# Fitting a minibinder to the helices of a decarboxylase

The surface this binder covers is mostly helical: a run of alanines, bordered by larger hydrophobic side chains and some polar ones. It belongs to the target, 2-oxo-4-hydroxy-4-carboxy-5-ureidoimidazoline decarboxylase, and a 64-residue minibinder lays two helices against it. Every structure and binding effect here is a model's prediction, not an experimental finding.

Target: MPAQTRAESPCPTLPGSLTPTTLERFNTDPAEDVERALLACLRSLRWARRLTDHRPYPDLDSLLAAADEAAYDLAPADLSEALAAEALPALPDGVYSAAHMALGAAHAAYESRFGHVFVICVDHTSPNEALNQVLTGIRSRLTNDPEEERVVAAEELRRLAGQRLASYVRDAGPQHSAAPPRGATSHI

Starting binder: MSEEEKEKILDEVGEKVYKALKKYAKENNPSPEEMKEILSYLKIQFKFGPREEALEKLLKLVEQ

The predicted pose of the binder on its target:
Amino acid sequence: MPAQTRAESPCPTLPGSLTPTTLERFNTDPAEDVERALLACLRSLRWARRLTDHRPYPDLDSLLAAADEAAYDLAPADLSEALAAEALPALPDGVYSAAHMALGAAHAAYESRFGHVFVICVDHTSPNEALNQVLTGIRSRLTNDPEEERVVAAEELRRLAGQRLASYVRDAGPQHSAAPPRGATSHI
Amino acid sequence: MSEEEKEKILDEVGEKVYKALKKYAKENNPSPEEMKEILSYLKIQFKFGPREEALEKLLKLVEQ
Repeated sequence: MPAQTRAESPCPTLPGSLTPTTLERFNTDPAEDVERALLACLRSLRWARRLTDHRPYPDLDSLLAAADEAAYDLAPADLSEALAAEALPALPDGVYSAAHMALGAAHAAYESRFGHVFVICVDHTSPNEALNQVLTGIRSRLTNDPEEERVVAAEELRRLAGQRLASYVRDAGPQHSAAPPRGATSHI
Repeated sequence: MSEEEKEKILDEVGEKVYKALKKYAKENNPSPEEMKEILSYLKIQFKFGPREEALEKLLKLVEQ
């Protein structure tokens, strides 16, 4: 077998390139490890088990589609559990402490009205644009009827779960191989 | 829901934000410059129309 220089994505170029891709690891890792990672994306054991049980997935888009469908199918009790596990979205770096307090107060008012934390999936944007999306979202959604807001919150939670799952499976950091199995070092 | 009910909700939220910022100012003694930037941002982006007078009171408080 000739050694090949770095070729196209699925083709390994070096002897001993036995490290699976991040999707290959997702598809072959022990179920318990995959379920734990999935629960970090969305706090629903039913959702995590459904995705784990339907492995393997042929590509990331197929996994994300399955994740979205499984989240859409969750019962109200499962959605309530998942919403209860969410936290206030973190503000980007460079936002003043007073803005954090104002956002915290707006979030507390939302939670008092609707019984769950404010959930929004923000686009990949600058820090100021992310803050604008959060504040605009709270203001516009505060006046929704409670049943309408429950539907919107579930949709945002579904989008957020997909974003988290994509980040988990993709090489989101500088290193691509082996990082999760080699002991997670908390760098933050 | 009626427009009156929506206005009431927004007034209640504006009051909660005012109270939180007032507490922040008392506990942290922020500079007038910091408060001006935050209040300007909130007016432009969050649009606290009926509560704009309250935000101006916060600025006067930290300028004392």

Each step makes substitutions in the binder and is compared with the baseline, the best design so far.

## The first helix and the alanine surface

Does leucine in place of Ala20, which grazes the target's Met101 and Ala105, impair binding? Yes, severely, in the prediction. No reliable bound arrangement emerges, perhaps because the gap is too narrow for leucine.

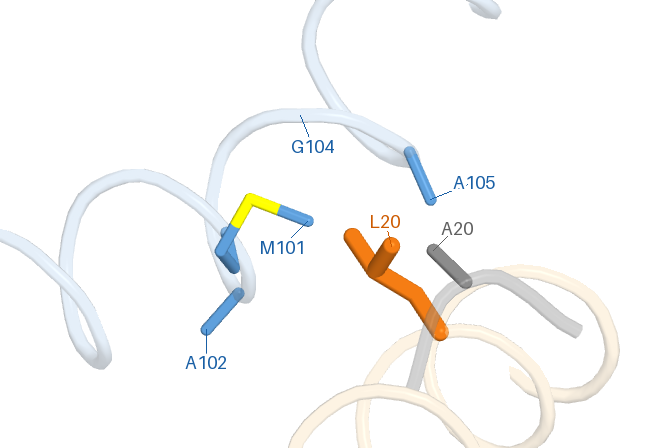
Leucine in place of Ala20 near the target's Met101 and Ala105, with the old side chain gray, the new one orange and target residues blue. Only one of the repeated predictions is pictured each time, with dashes for its possible hydrogen bonds; some don't hold up in repeat predictions, and the text doesn't count them.

Is glycine in place of that same Ala20 favourable or unfavourable? Unfavourable, the model says, though less so than leucine. Docking is again uncertain. Alanine may be small enough to fit while supporting the helix better than glycine.

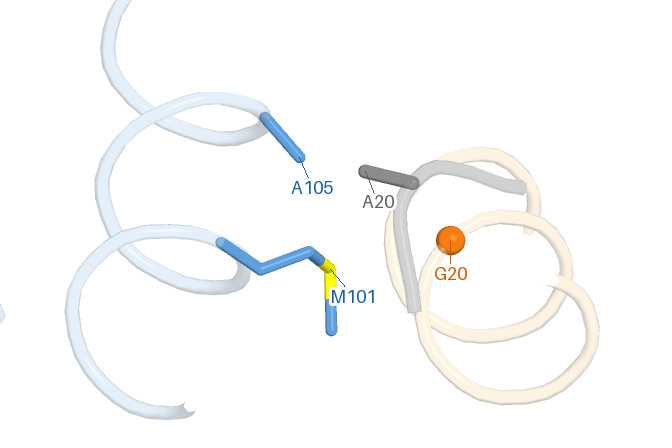
Glycine in place of Ala20, beside the target's Met101 and Ala105.

Lys16 brushes the target's Ala105 and Ala109. Is histidine in its place predicted to bind more strongly? No, far more weakly. The binder finds no convincing position, which those faint contacts hardly explain.

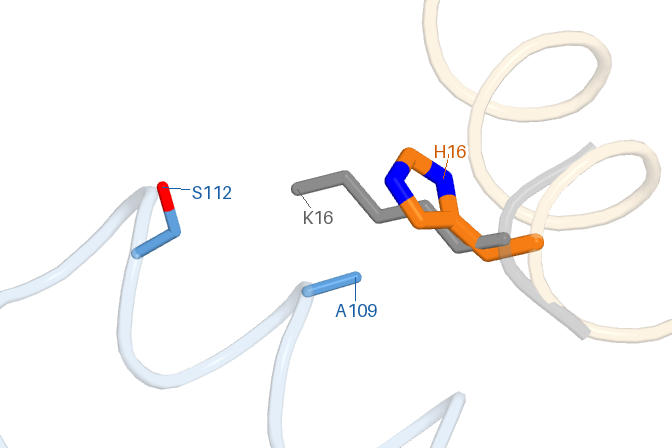
Histidine in place of Lys16, near the target's Ala109 and Ser112.

Val17 rests on the target's Ala102 and Ala106. Can we say that methionine in its place outperforms the baseline? Yes, predicted binding improves, and this becomes the baseline. Methionine keeps those partners, and the binder's Val13 now also reaches Ala106. A flexible hydrophobic chain probably moulds better to this shallow surface.

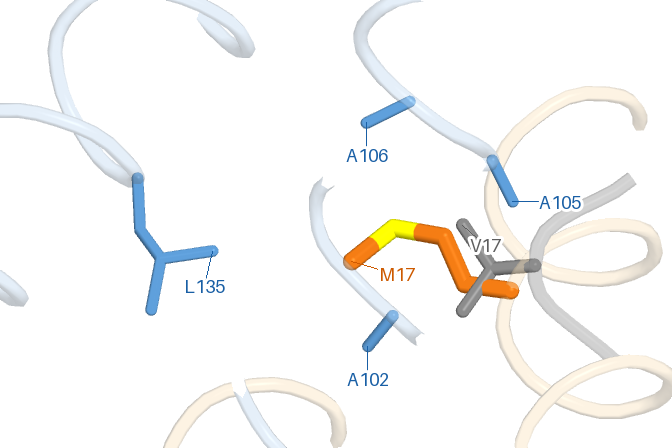
Methionine in place of Val17, with the target's Ala102, Ala105, Ala106 and Leu135.

Does asparagine in place of Tyr24, which lies across the target's Ser97, Ala98 and Met101, impair binding? Yes, the computed loss is large. No dependable complex forms, possibly because a polar amide suits this largely nonpolar patch poorly.

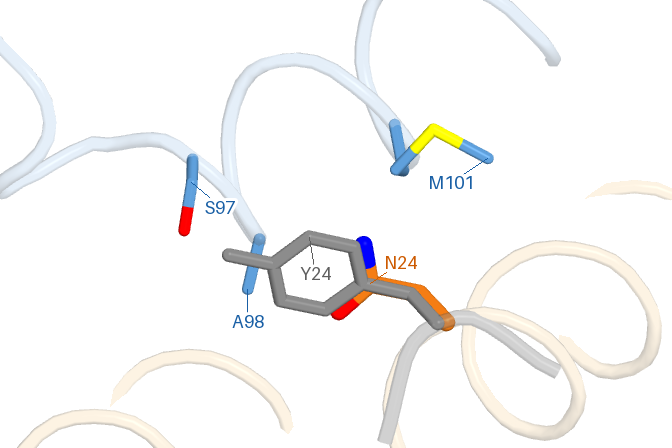
Asparagine in place of Tyr24, by the target's Ser97, Ala98 and Met101.

Lys6 touches the target's Thr143, Met17 its Ala102 and Ala106, and Glu37 its Tyr96. Are glutamate in place of Lys6, glutamine in place of Met17 and aspartate in place of Glu37 together favourable? They are predicted to be strongly unfavourable, and placement becomes uncertain. Burying glutamine against alanines could be costly, but no substitution is isolated.

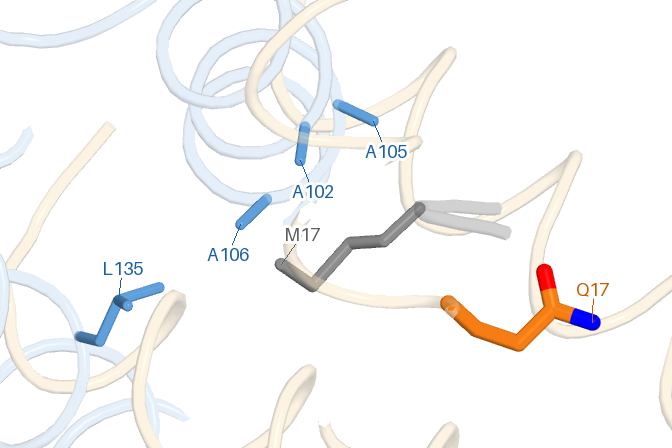
Glutamine in place of Met17, overlaid on the earlier pose, near the target's Ala102 and Ala106.

## The second helix and its neighbours

Ile38 meets the target's Ala98, Ala99 and Ala102, Tyr41 meets its Leu131 and Leu135, and Gln45 hydrogen-bonds to its Asn132, Thr136 and, through a backbone bond, Arg139. Do alanine in place of Ile38, leucine in place of Tyr41 and histidine in place of Gln45 strengthen predicted binding? Yes, and all three are carried forward.

The binder shifts, setting Ala38 against the target's Ala98 and Met101, and Leu41 against its Ala102 and Leu131. His45 keeps the hydrogen bonds and leans on the target's Leu135 and Thr136, while Lys16 gains a hydrogen bond to its Ser112. Smaller side chains may let the helix settle better, though the credit belongs to the set.

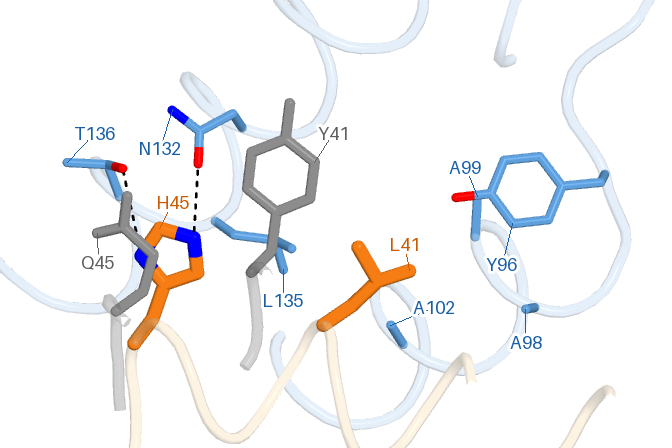
Histidine in place of Gln45 and leucine in place of Tyr41, with the target's Ala102, Asn132, Leu135 and Thr136.

Leu42 sits on the target's Ala102. Do lysine in place of Leu42 and phenylalanine in place of the hydrogen-bonding His45 beat the baseline? No, predicted binding falls far short. The binder moves, lysine finds no lasting partner, and phenylalanine touches the target's Leu135 and Arg139 without hydrogen bonds. Either loss could be responsible.

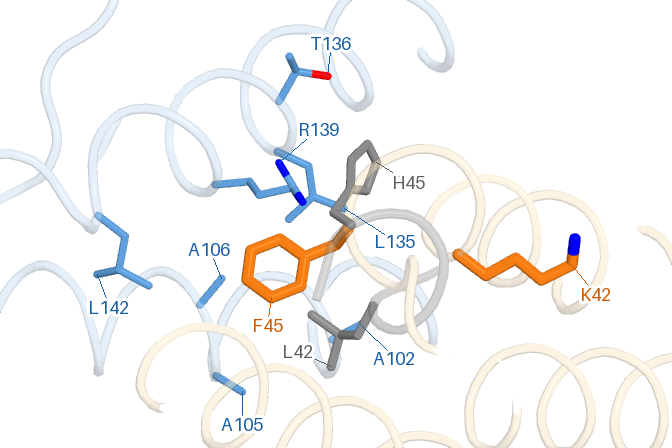
Phenylalanine in place of His45 and lysine in place of Leu42, near the target's Ala102, Leu135 and Arg139.

Leu10 lies against the target's Arg139 and Thr143, Ala38 against its Ala98 and Met101, and His45 bonds to its Asn132 and Thr136. Do phenylalanine in place of Leu10, serine in place of Ala38 and alanine in place of His45 impair binding? Yes, it is predicted to weaken. Phenylalanine keeps leucine's partners, and serine adds hydrogen bonds to the target's backbone at Ala98 and Ala102. Ala45 retains only the target's Leu135, and the lost histidine bonds may outweigh serine's gain.

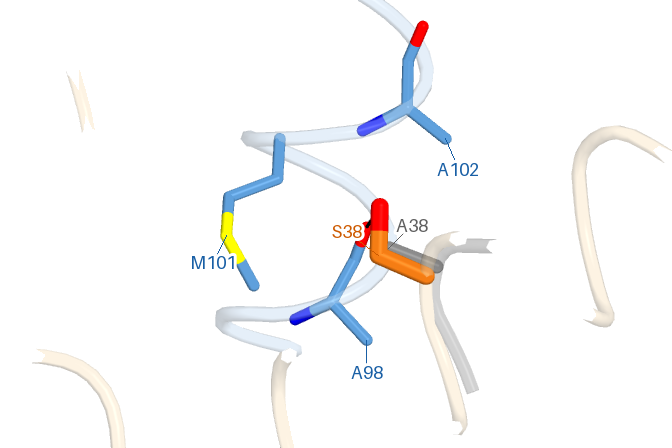
Serine in place of Ala38, with the target's Ala98, Met101 and Ala102.

Is glycine alone in place of Ala38, on that same patch, favourable or unfavourable? Unfavourable, as modelled. Glycine makes no stable contact, and the binder's Pro30 leaves the target's Met101. The methyl group probably both fills space and steadies the helix.

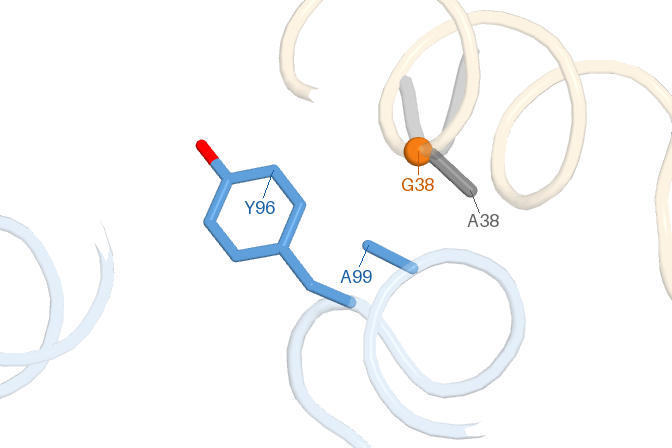
Glycine in place of Ala38, with the old binder overlaid on the new pose, near the target's Tyr96 and Ala99.

## Along both helices

Val13 touches the target's Ala109 and Leu142, and Met35 its Met101. Are threonine in place of Val13 and phenylalanine in place of Met35 expected to bind more strongly? Yes, and both join the baseline. The partners are unchanged, so the contacts do not explain the gain. Threonine preserves valine's shape and the ring may cover Met101 better, but neither is tested alone.

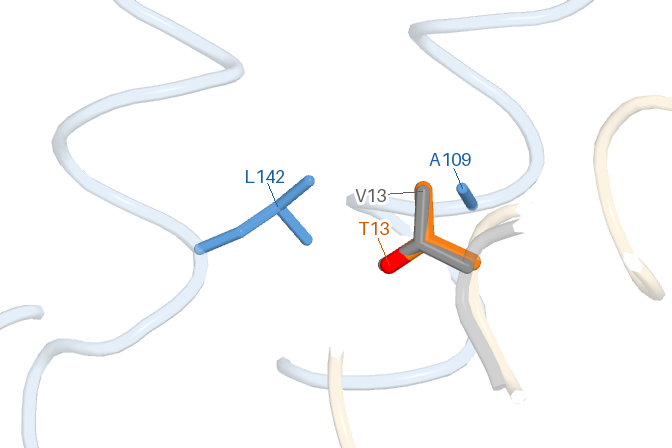
Threonine in place of Val13, by the target's Ala109 and Leu142.

Ile9 contacts the target's Arg113, and Leu41 its Ala98, Ala102 and Leu131. Do valine in place of Ile9 and glycine in place of Leu41 outperform the baseline? No, predicted binding drops sharply. The binder shifts, valine moves to the target's Leu142 and Thr143, and glycine holds nothing steadily. Losing leucine's hydrophobic bridge is a plausible cause.

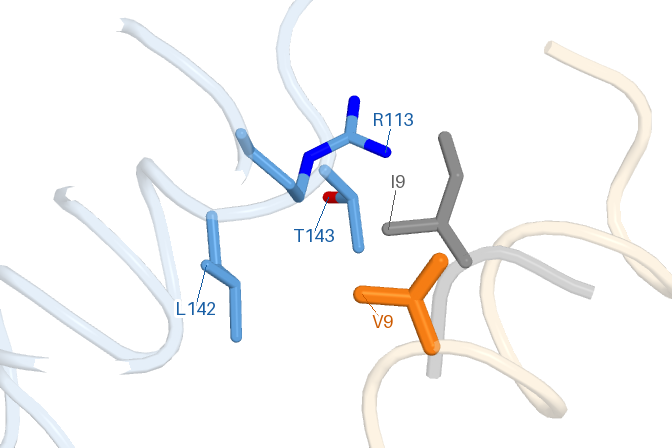
Valine in place of Ile9, with the target's Arg113, Leu142 and Thr143.

Does methionine in place of Leu42, against the target's Ala102, impair binding? Yes, greatly, according to the model. That contact survives, but Lys16 loses the target's Ser112 and Ala20 its Ala105. Leucine's branched shape may help seat both helices in a way unbranched chains cannot.

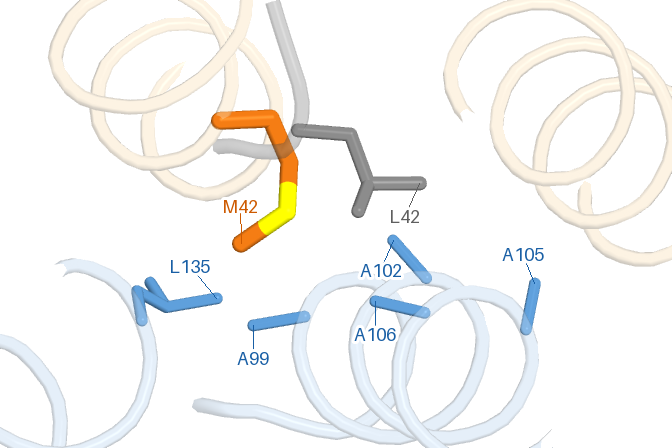
Methionine in place of Leu42, near the target's Ala102, Ala106 and Leu135.

Is phenylalanine alone in place of Leu10, beside the target's Arg139 and Thr143, favourable or unfavourable? Neither: it looks neutral in the prediction, and the baseline stays. The ring keeps both partners, suggesting that the earlier loss with this substitution came from position 38 or 45.

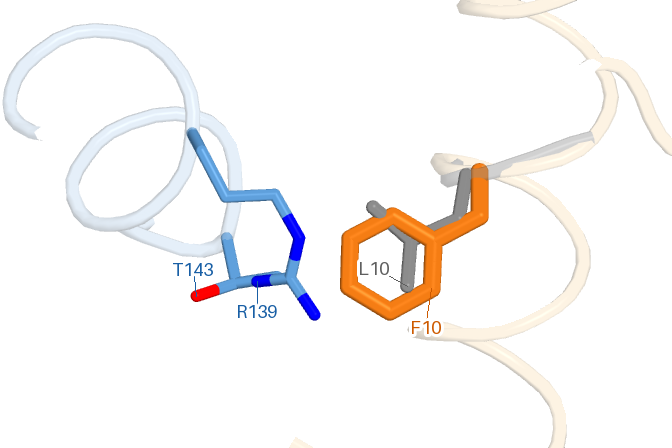
Phenylalanine in place of Leu10, beside the target's Arg139 and Thr143.

Thr13 meets the target's Ala109 and Leu142, while Asn28 has no regular partner. Do leucine in place of Thr13 and glutamate in place of Asn28 strengthen predicted binding? No, it is much weaker. In a shifted complex, leucine keeps only the target's Leu142, glutamate skims its Met101, and Lys16 loses its Ser112. Leucine may be too bulky here.

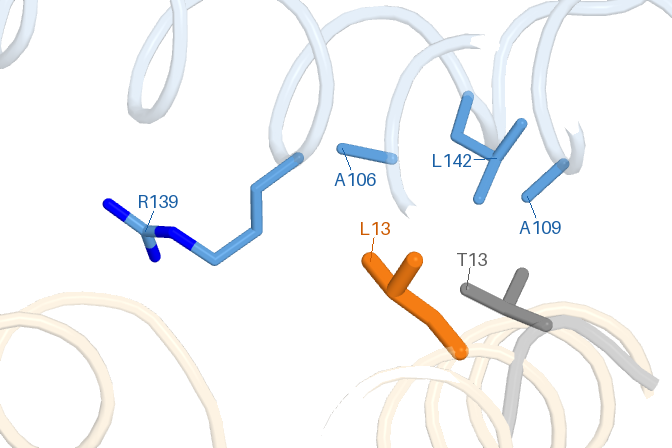
Leucine in place of Thr13, near the target's Ala109 and Leu142.

Leu10 touches the target's Arg139 and Thr143, and Tyr24 now only its Met101. Do threonine in place of Leu10 and alanine in place of Tyr24 surpass the baseline? No, computed binding is on par, and neither is kept. Threonine loses contact, while alanine reaches the target's Tyr96 and Met101. The tyrosine ring seems dispensable here, so asparagine's earlier cost may reflect its polarity or the older baseline.

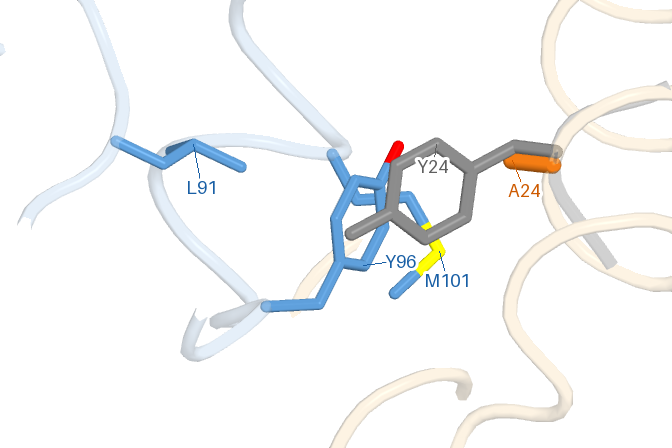
Alanine in place of Tyr24, with the target's Leu91, Tyr96 and Met101.

Thr13 lies on the target's Ala109 and Leu142, and Leu41 on its Ala98, Ala102 and Leu131. Do leucine in place of Thr13 and tyrosine in place of Leu41 impair binding? Yes, the predicted loss is large. Leu13 keeps threonine's partners, but tyrosine merely grazes the target's Asn128 and Asn132. Bulk at either position could be the cause.

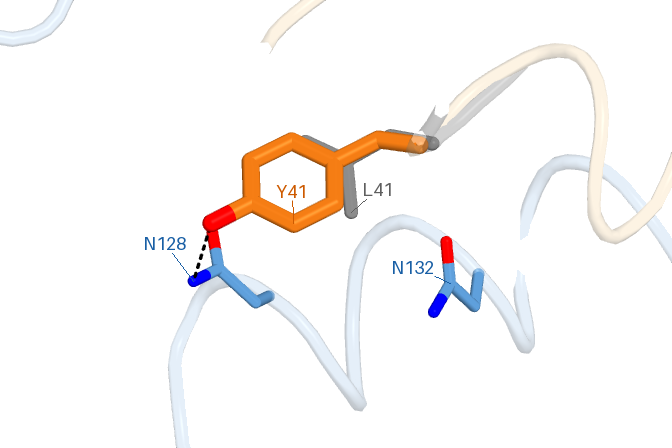
Tyrosine in place of Leu41, with the old binder overlaid on the new pose, near the target's Asn128 and Asn132.

Leu10 touches the target's Arg139 and Thr143, Lys16 its Ala109 and Ser112, and Leu21 its Met101 and Ala105. Are tyrosine in place of Leu10, arginine in place of Lys16 and histidine in place of Leu21 favourable together? They are strongly unfavourable in the model. Arginine preserves lysine's contacts, tyrosine keeps only the target's Thr143, and histidine scarcely reaches its Met101. Lost hydrophobic cover at position 21 is a likely contributor, though unproven.

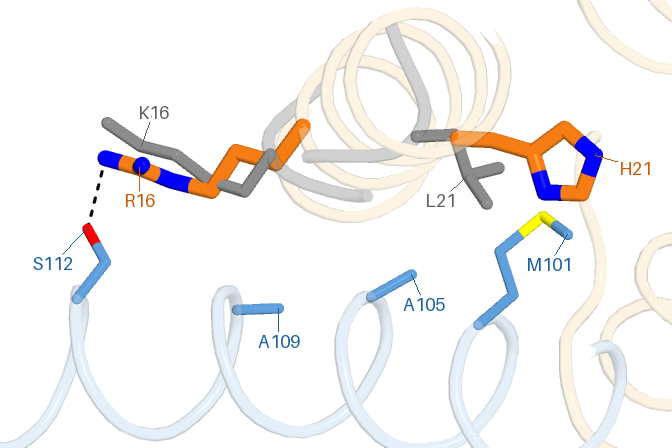
Arginine in place of Lys16 and histidine in place of Leu21, with the target's Met101, Ala105, Ala109 and Ser112.

## What this surface wants

The best design carries Thr13, Met17, Phe35, Ala38, Leu41 and His45. It is predicted to bind far better than the starting binder, with a confidently modelled interface.

Final binder: MSEEEKEKILDETGEKMYKALKKYAKENNPSPEEFKEALSLLKIHFKFGPREEALEKLLKLVEQ

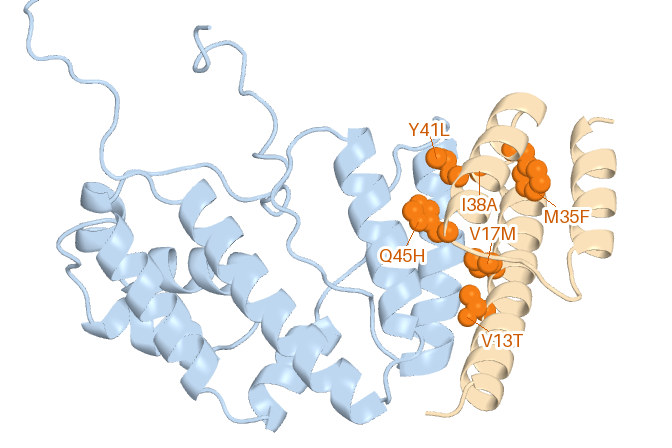
The final complex, with the target pale blue, the binder pale orange and side chains that differ from the start as orange spheres.

The predictions favour nonpolar cover from the target's Ala98 to its Ala106, supplied by the binder's Met17, Leu21, Phe35, Leu41, Leu42 and Phe46, with small alanines at positions 20 and 38. They favour a compact residue at 13, and hydrogen bonds at the margins, from Lys16 to the target's Ser112 and from His45 to its Thr136. Positions 10 and 24 look more tolerant.

The predictions argue against glycine within these helices, leucine at 20, histidine at 16, asparagine at 24 and methionine at 42. Less certainly, since these came only in combination, they disfavour extra bulk at 13 or 41, polar residues at 17, 21 or 42, and a side chain at 45 that cannot hydrogen-bond.